The starting design was a 121-residue nanobody (VHH) that sat against a largely helical face of the bacterial toxin HicA, using all three CDRs and part of its framework. All structures and binding outcomes described here were obtained by computation, and none was measured.

Target sequence: MNARRILERILFGSKNVRFDDLIKLAEAYGFRLERTNGSHHIFIHTGVRELLNLQDVNGMAKPYQIRQLLKLVEMYSLKIGE

Starting design: EVQLVESGGGLVQPGGSLTLSCAASGFSDSFVVMAWYRQAPGKKRELVAGIIGNGFKVYMDSVKGRFTISRDNAKNSVYLQMNSLRAEDTAVYYCARIAFSDEDDYRYYHWGQGTLVTVSS

In silico complex, binder last:
């Protein structure tokens, strides 16, 4: 599933968002995995001061993680291409 | 307190146009997700179009190419330009703000009162 479709589902579609889809969305915005610390996946982005800490909870993304990513996307005006 | 006030509904002939407006107030988040939904008699409310902040837009398939959602951040307003209207577009149209929870349900909605659009000969 491409990143734009994942974003549409997060905002207006399914309430169930897989962790793998959240990772794909983060990567589409330019985040890359820096390290894993237990279940926590720590992402960095050269244009973003904050670290993005995503935790895999039974293969699913929790709402606060989705909000965390979207807040950074808005704050730094990140784009997923095109 | 979140308040959403719709306007611009009315009676229009097939093929006609209307612009719906939504004046929003009472939230201070840097991230704002706004949408238009509609509900025809006897049917469930359905998403028509959505907009995030200043540019990412989505549309239901049946309105793509005919409807345009936009936002004026200075006026804290959201618009739906509806062109080439059809009888099937007849519905009450609702402005919505979509918010994200810290808890188990990551989406909840604030709704306006609605504005009626009737497309009829």
């Amino acid at each position: 599933m491409n990143a734009r479709r994942i974003l549409e589902r997060i905002l207006f579609g399914s309430k169930n968002v897989r962790f793998d889809d959240l990772i794909k969305l983060a990567e589409a915005y330019g985040f890359r995995l820096e390290r894993t610390n237990g279940s926590h996946h720590i992402f960095i982005h050269t244009g973003v001061r904050e670290l993005l800490n995503l935790q895999d909870v039974n293969g699913m993304a929790k709402p606060y993680q989705i909000r965390q990513l979207l807040k950074l996307v808005e704050m730094y005006s990140l784009k997923i291409g095109e | 307190e979140v308040q959403l006030v719709e306007s611009g509904g009315g009676l229009v002939q097939p093929g006609g146009s209307l612009t719906l407006s939504c004046a929003a107030s009472g939230f201070s988040d840097s991230f704002v997700v706004m949408a238009w939904y509609r509900q025809a008699p006897g049917k469930k409310r359905e998403l028509v179009a959505g907009i995030i902040g200043n540019g990412f837009k989505v549309y239901m398939d049946s309105v793509k190419g005919r409807f345009t959602i936009s936002r004026d951040n200075a006026k804290n307003s959201v618009y739906l330009q509806m062109n080439s209207l059809r009888a099937e577009d007849t519905a009450v149209y609702y402005c919505a703000r979509i918010a994200f929870s810290d808890e188990d349900d990551y989406r909840y909605y604030h709704w306006g009162q609605g504005t009626l659009v009737t497309v009829s000969s």

Numbering is sequential along each chain rather than by an antibody scheme, and residues belong to the binder unless assigned to the target. V33 in CDR1, framework L47, I52, F56 and V58 in CDR2, and I98 and F100 in CDR3 gathered around a hydrophobic patch formed by target L7, L11 and F12. F31 lay against target L70 and E74. In CDR3, D102 and D105 formed salt bridges with target R67 and K15, respectively, while Y106 and R107 hydrogen-bonded to the target backbone.

The first mutant, D to I at position 102, gave reason to expect neither stronger nor weaker binding. Isoleucine exchanged the salt bridge with target R67 for packing against target Y64 and R67, so nonpolar contact may have compensated for the lost charge pair. The starting sequence remained the working design.

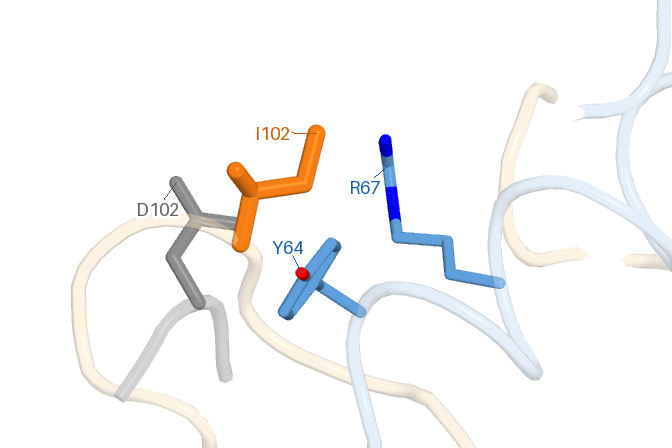
D to I at position 102 is shown with the old side chain in gray, the new one in orange, and target Y64 and R67 in blue. In every panel, a dashed line is a polar contact in that particular model; the text follows the consensus of the predictions, so the two can differ.

V to I at position 33 appeared beneficial to predicted binding. Both side chains rested on target L11 and F12, and the extra carbon plausibly filled this hydrophobic site better. The V32 backbone also gained a hydrogen bond to target E74, and F56 reached target L11. This mutant became the working design.

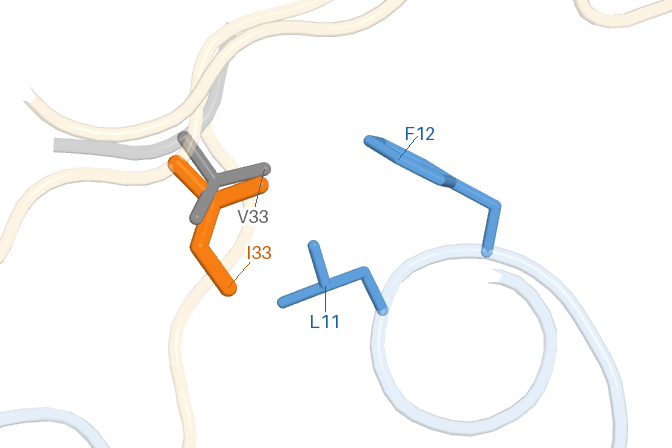
V to I at position 33 is shown beside target L11 and F12.

For G to N at position 53 with S to V at position 101, predicted binding was lower. In CDR2, N53 only grazed target E74, as glycine had. In CDR3, position 101 lost its backbone hydrogen bond to target R67, and the bond from V32 to target E74 also disappeared. These losses may have outweighed new bonds from R107 to the target backbone, and the pair was not kept.

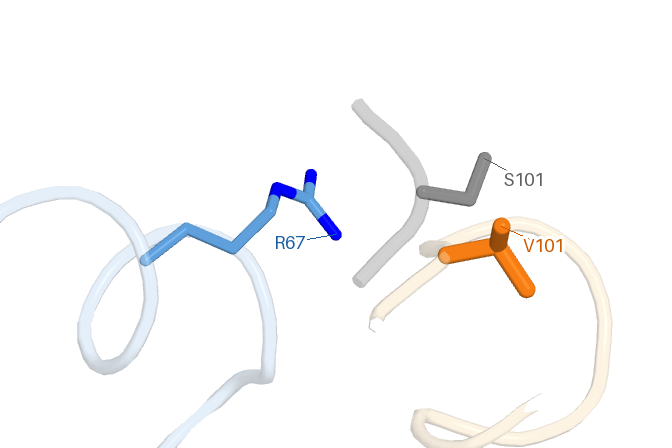
S to V at position 101 is shown with target R67.

With G to E at position 55 and V to A at position 58, the mutant was predicted to rank above the working design, and replaced it. E55 lay against target K79, where glycine had made no lasting contact, while A58 gave up most of valine's packing on target E8 and F12. The pose shifted, moving I33 from target L11 and F12 to target L70 and bringing L47 onto target L11. The smaller side chain may have allowed this resettling, although the two CDR2 mutations were not separated.

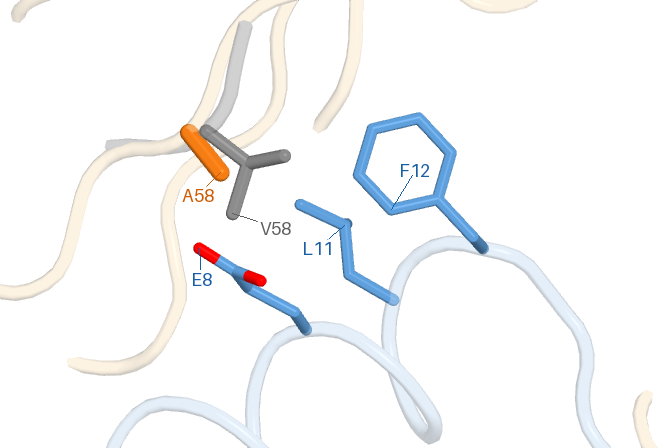
V to A at position 58 is shown near target E8, L11 and F12.

There was reason to expect much weaker binding from the combination of F to Q at position 31, G to H at position 53, D to Q at position 102 and R to S at position 107. Q31 lost the packing on target R67, Q102 lost the salt bridge to it, and S107 lost arginine's hydrogen bonds to the backbone of target I10 and L11. In the altered pose, H53 merely brushed target V73 and L78. Removing several anchors together probably caused the decline, and the mutant was discarded.

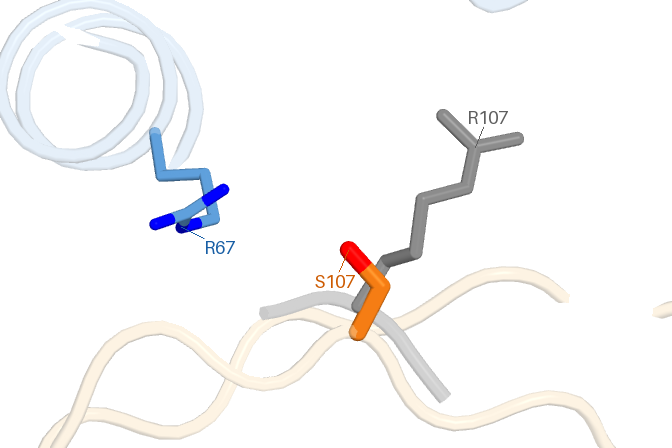
R to S at position 107 is shown with target R67, with the old binder overlaid on the new pose.

G to N at position 53 together with F to L at position 100 appeared to benefit modelled binding. This time N53 engaged the target helix, hydrogen-bonding to target E74 and the backbone of target L70 and resting against target V73. L100 retained phenylalanine's contacts with target P63, I66 and R67 but no longer packed against target I10. Since N53 had made little contact earlier, its amide seemed to depend on the surrounding pose and sequence. Both mutations were carried forward.

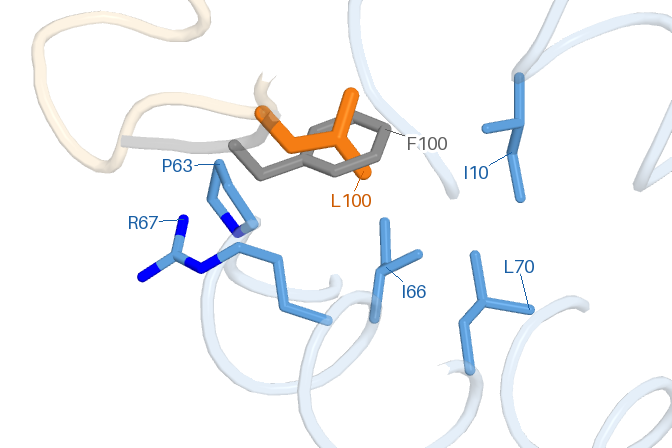
F to L at position 100 is shown among target I10, P63, I66, R67 and L70.

For I to V at position 33 with N to G at position 53, computed binding was far lower. The shorter valine only skimmed target L70, and glycine made none of asparagine's contacts with target L70, V73 and E74. This suggested that the hold on that helix mattered, without showing which reversion cost more. The working design kept I33 and N53.

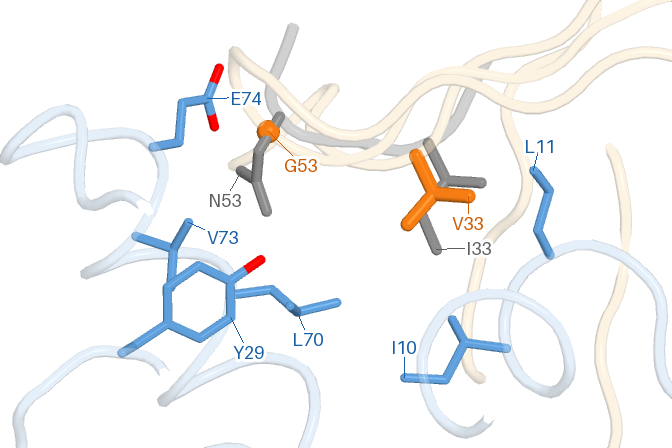
N to G at position 53 and I to V at position 33 are shown with target I10, L11, Y29, L70, V73 and E74.

With V to I at position 32 and S to V at position 101, the mutant ranked above the working design in predicted binding. In CDR1, I32 extended valine's contact with target L70 to target K71 and E74, whose side chains offer nonpolar stems. V101, like the serine before it, made only glancing contact with target P63 and R67. The contacts therefore pointed to position 32, though it was not tested alone. Both mutations were retained.

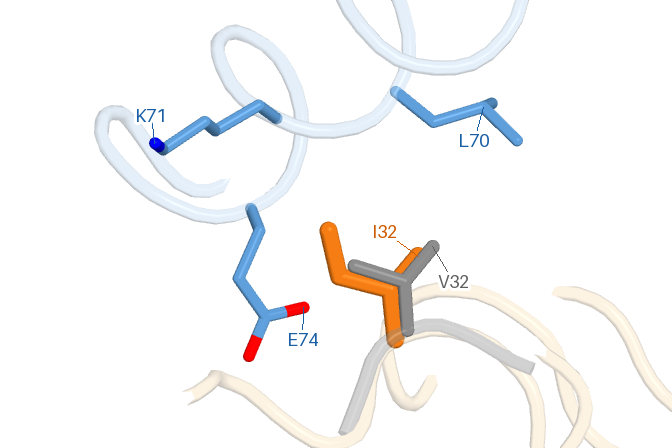
V to I at position 32 is shown against target L70, K71 and E74.

I to W at position 32, F to E at position 56, D to W at position 104 and Y to V at position 106 were together expected to weaken binding greatly. W32, W104 and V106 found no stable partners, whereas I32 and Y106 had both packed against the target. E56 formed a salt bridge with target R4 and a hydrogen bond with target Y29, but lost phenylalanine's packing on target L7 and E8. The binder shifted, and N53 lost its hold on target L70 and V73. The new contacts apparently could not compensate, and the mutant was dropped.

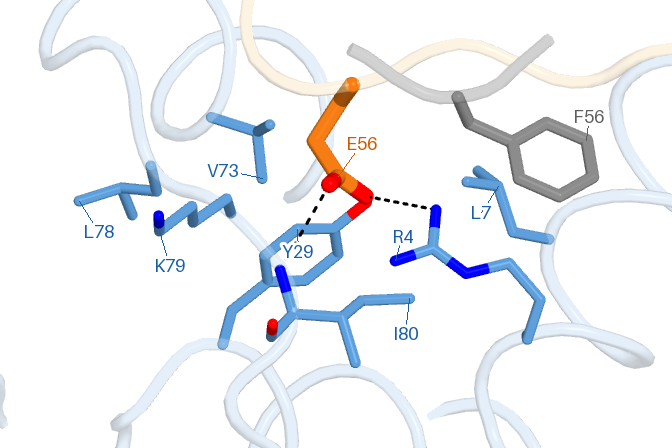
F to E at position 56 is shown with target residues including R4, L7, Y29, V73 and K79.

Y to G at position 106 appeared inconsequential for predicted binding. Packing on target K15 and P63 was lost with the ring, as was the salt bridge from D102 to target R67. The contacts did not explain why this was tolerated. The working design was unchanged.

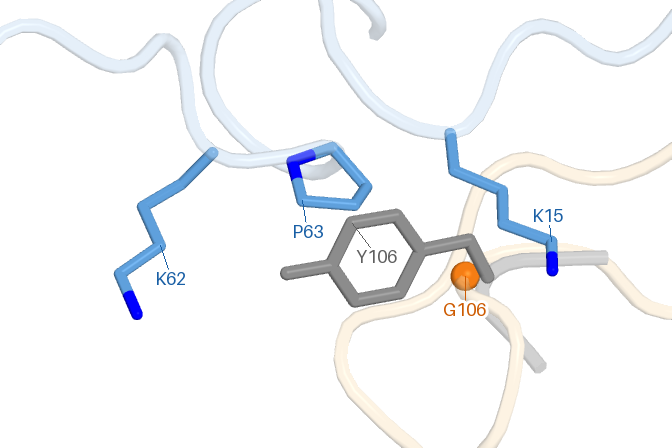
Y to G at position 106 is shown near target K15, K62 and P63.

For A to D at position 99, predicted binding held steady. Neither residue made lasting contact with the target from this CDR3 position, so the added charge presumably had little to act on. The mutant was not adopted.

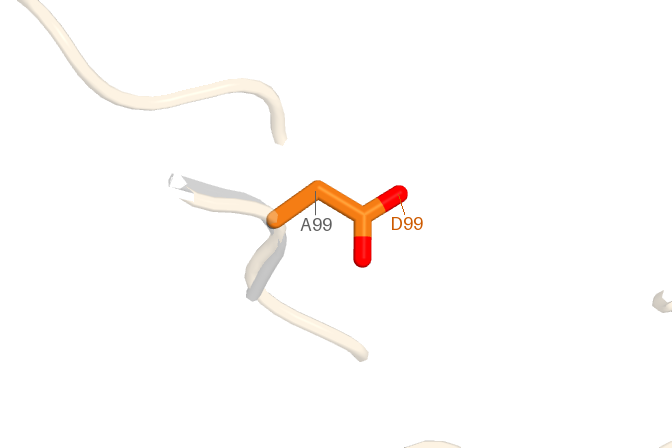
A to D at position 99 is shown, with no target residue close enough to be drawn.

With N to R at position 54, A to D at position 99, and D to P at positions 104 and 105, the mutant was predicted to outrank the working design. R54 formed a salt bridge with target E74, where asparagine had lacked a steady partner. D99 and the prolines made no persistent contact, and the replaced aspartates had only brushed target K15. The new charge pair was the most visible explanation, although the prolines might also have stiffened CDR3. All four mutations were carried forward.

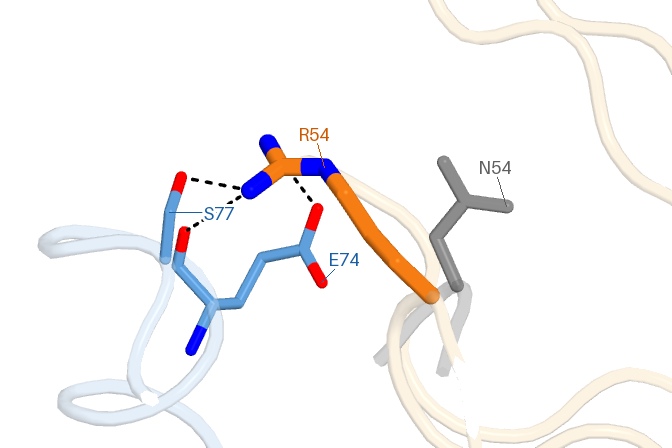
N to R at position 54 is shown with target E74 and S77.

There was reason to expect that G to M at position 50 made binding much weaker. Methionine packed against target L11, which this CDR2 glycine had scarcely reached, but I52 lost contact with target I10 and N53 with target V73. A side chain here may have pushed the rest of CDR2 out of place. Glycine was retained.

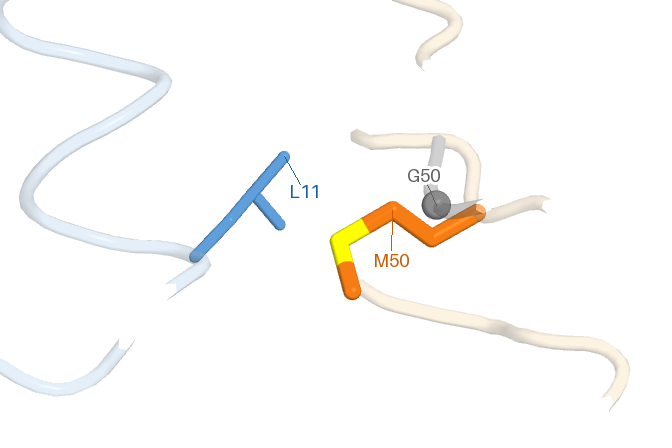
G to M at position 50 is shown beside target L11.

I to W at position 33 with G to F at position 50 appeared highly detrimental to modelled binding. Previously slight contacts became close ones, with W33 on target I10, L11 and L70 and F50 on target L11 and F12. However, I32, I52 and F56 lost contact with target E74, I10 and E8, respectively. The large rings probably crowded their neighbors, and neither was kept.

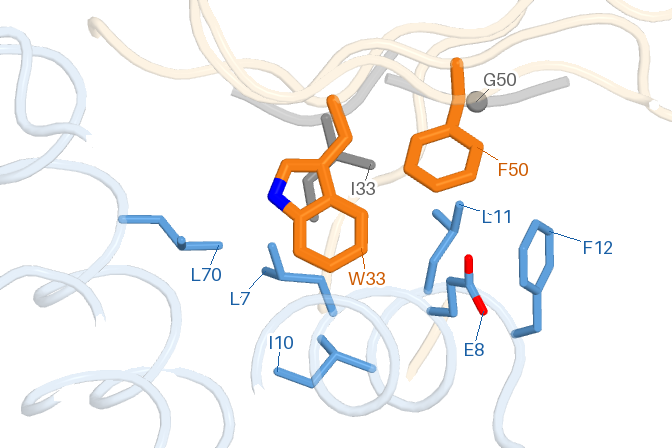
I to W at position 33 and G to F at position 50 are shown with target L7, E8, I10, L11, F12 and L70.

For A to I at position 58, computed binding was lower. Isoleucine pressed on target E8, L11 and F12, which alanine had only skimmed, while I52 again lost target I10. Added bulk over this patch seemed to disturb the neighboring fit, and alanine stayed.

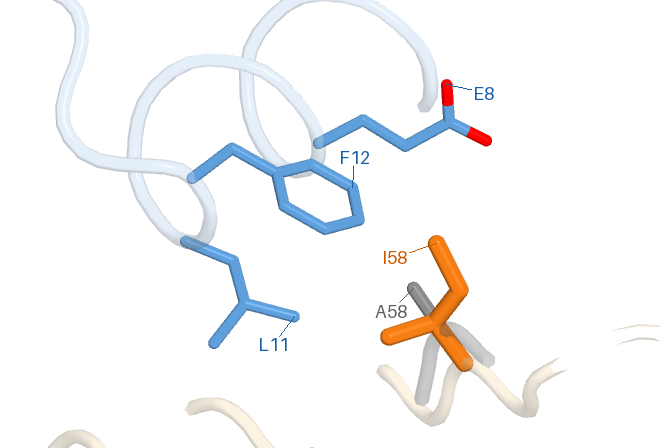
A to I at position 58 is shown against target E8, L11 and F12.

With G to S at position 50 and R to K at position 54, the mutant was predicted to rank far below the working design. Lysine preserved the positive charge but not the salt bridge to target E74, perhaps because it lacked arginine's reach and forked end. Serine met target L11, and I52 lost target I10, as with the larger residues at position 50. Either mutation could have contributed, and both were rejected.

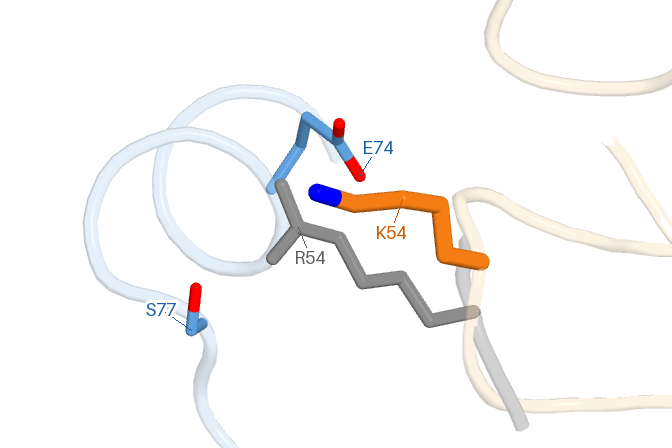
R to K at position 54 is shown with target E74 and S77.

The best design overall was the twelfth mutant, which had a confidently modelled interface and was predicted to bind far better than the start. Its accumulated mutations gave I32, I33, N53, R54, E55, A58, D99, L100, V101, P104 and P105.

Final design: EVQLVESGGGLVQPGGSLTLSCAASGFSDSFIIMAWYRQAPGKKRELVAGIINREFKAYMDSVKGRFTISRDNAKNSVYLQMNSLRAEDTAVYYCARIDLVDEPPYRYYHWGQGTLVTVSS

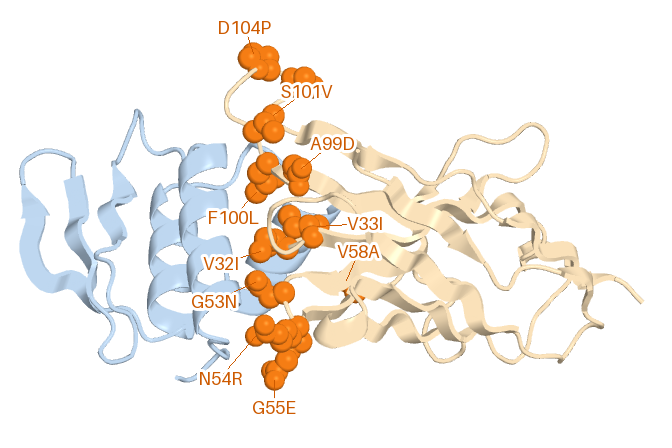
The whole final complex is shown with the target in pale blue, the binder in pale orange, and side chains that differ from the start as orange spheres.

Overall, the predictions favored hydrophobic cover of target L7, I10, L11 and F12 by L47, I52 and F56, with medium-sized aliphatic residues at positions 32, 33 and 100 near target L70 and I66. They favored polar partners for target E74, supplied by a hydrogen bond from N53 and salt bridges from R54 and framework R71. At the edges, E55 lay against target K79, R107 held the backbone of target I10 and L11, and D102 paired with target R67. Positions 99, 102 and 106 each tolerated the single mutation tried there. The predictions disfavored removing several anchors at once and adding bulk over target L11 and F12, where glycine at position 50 and alanine at position 58 fared best even though larger residues made more direct contact.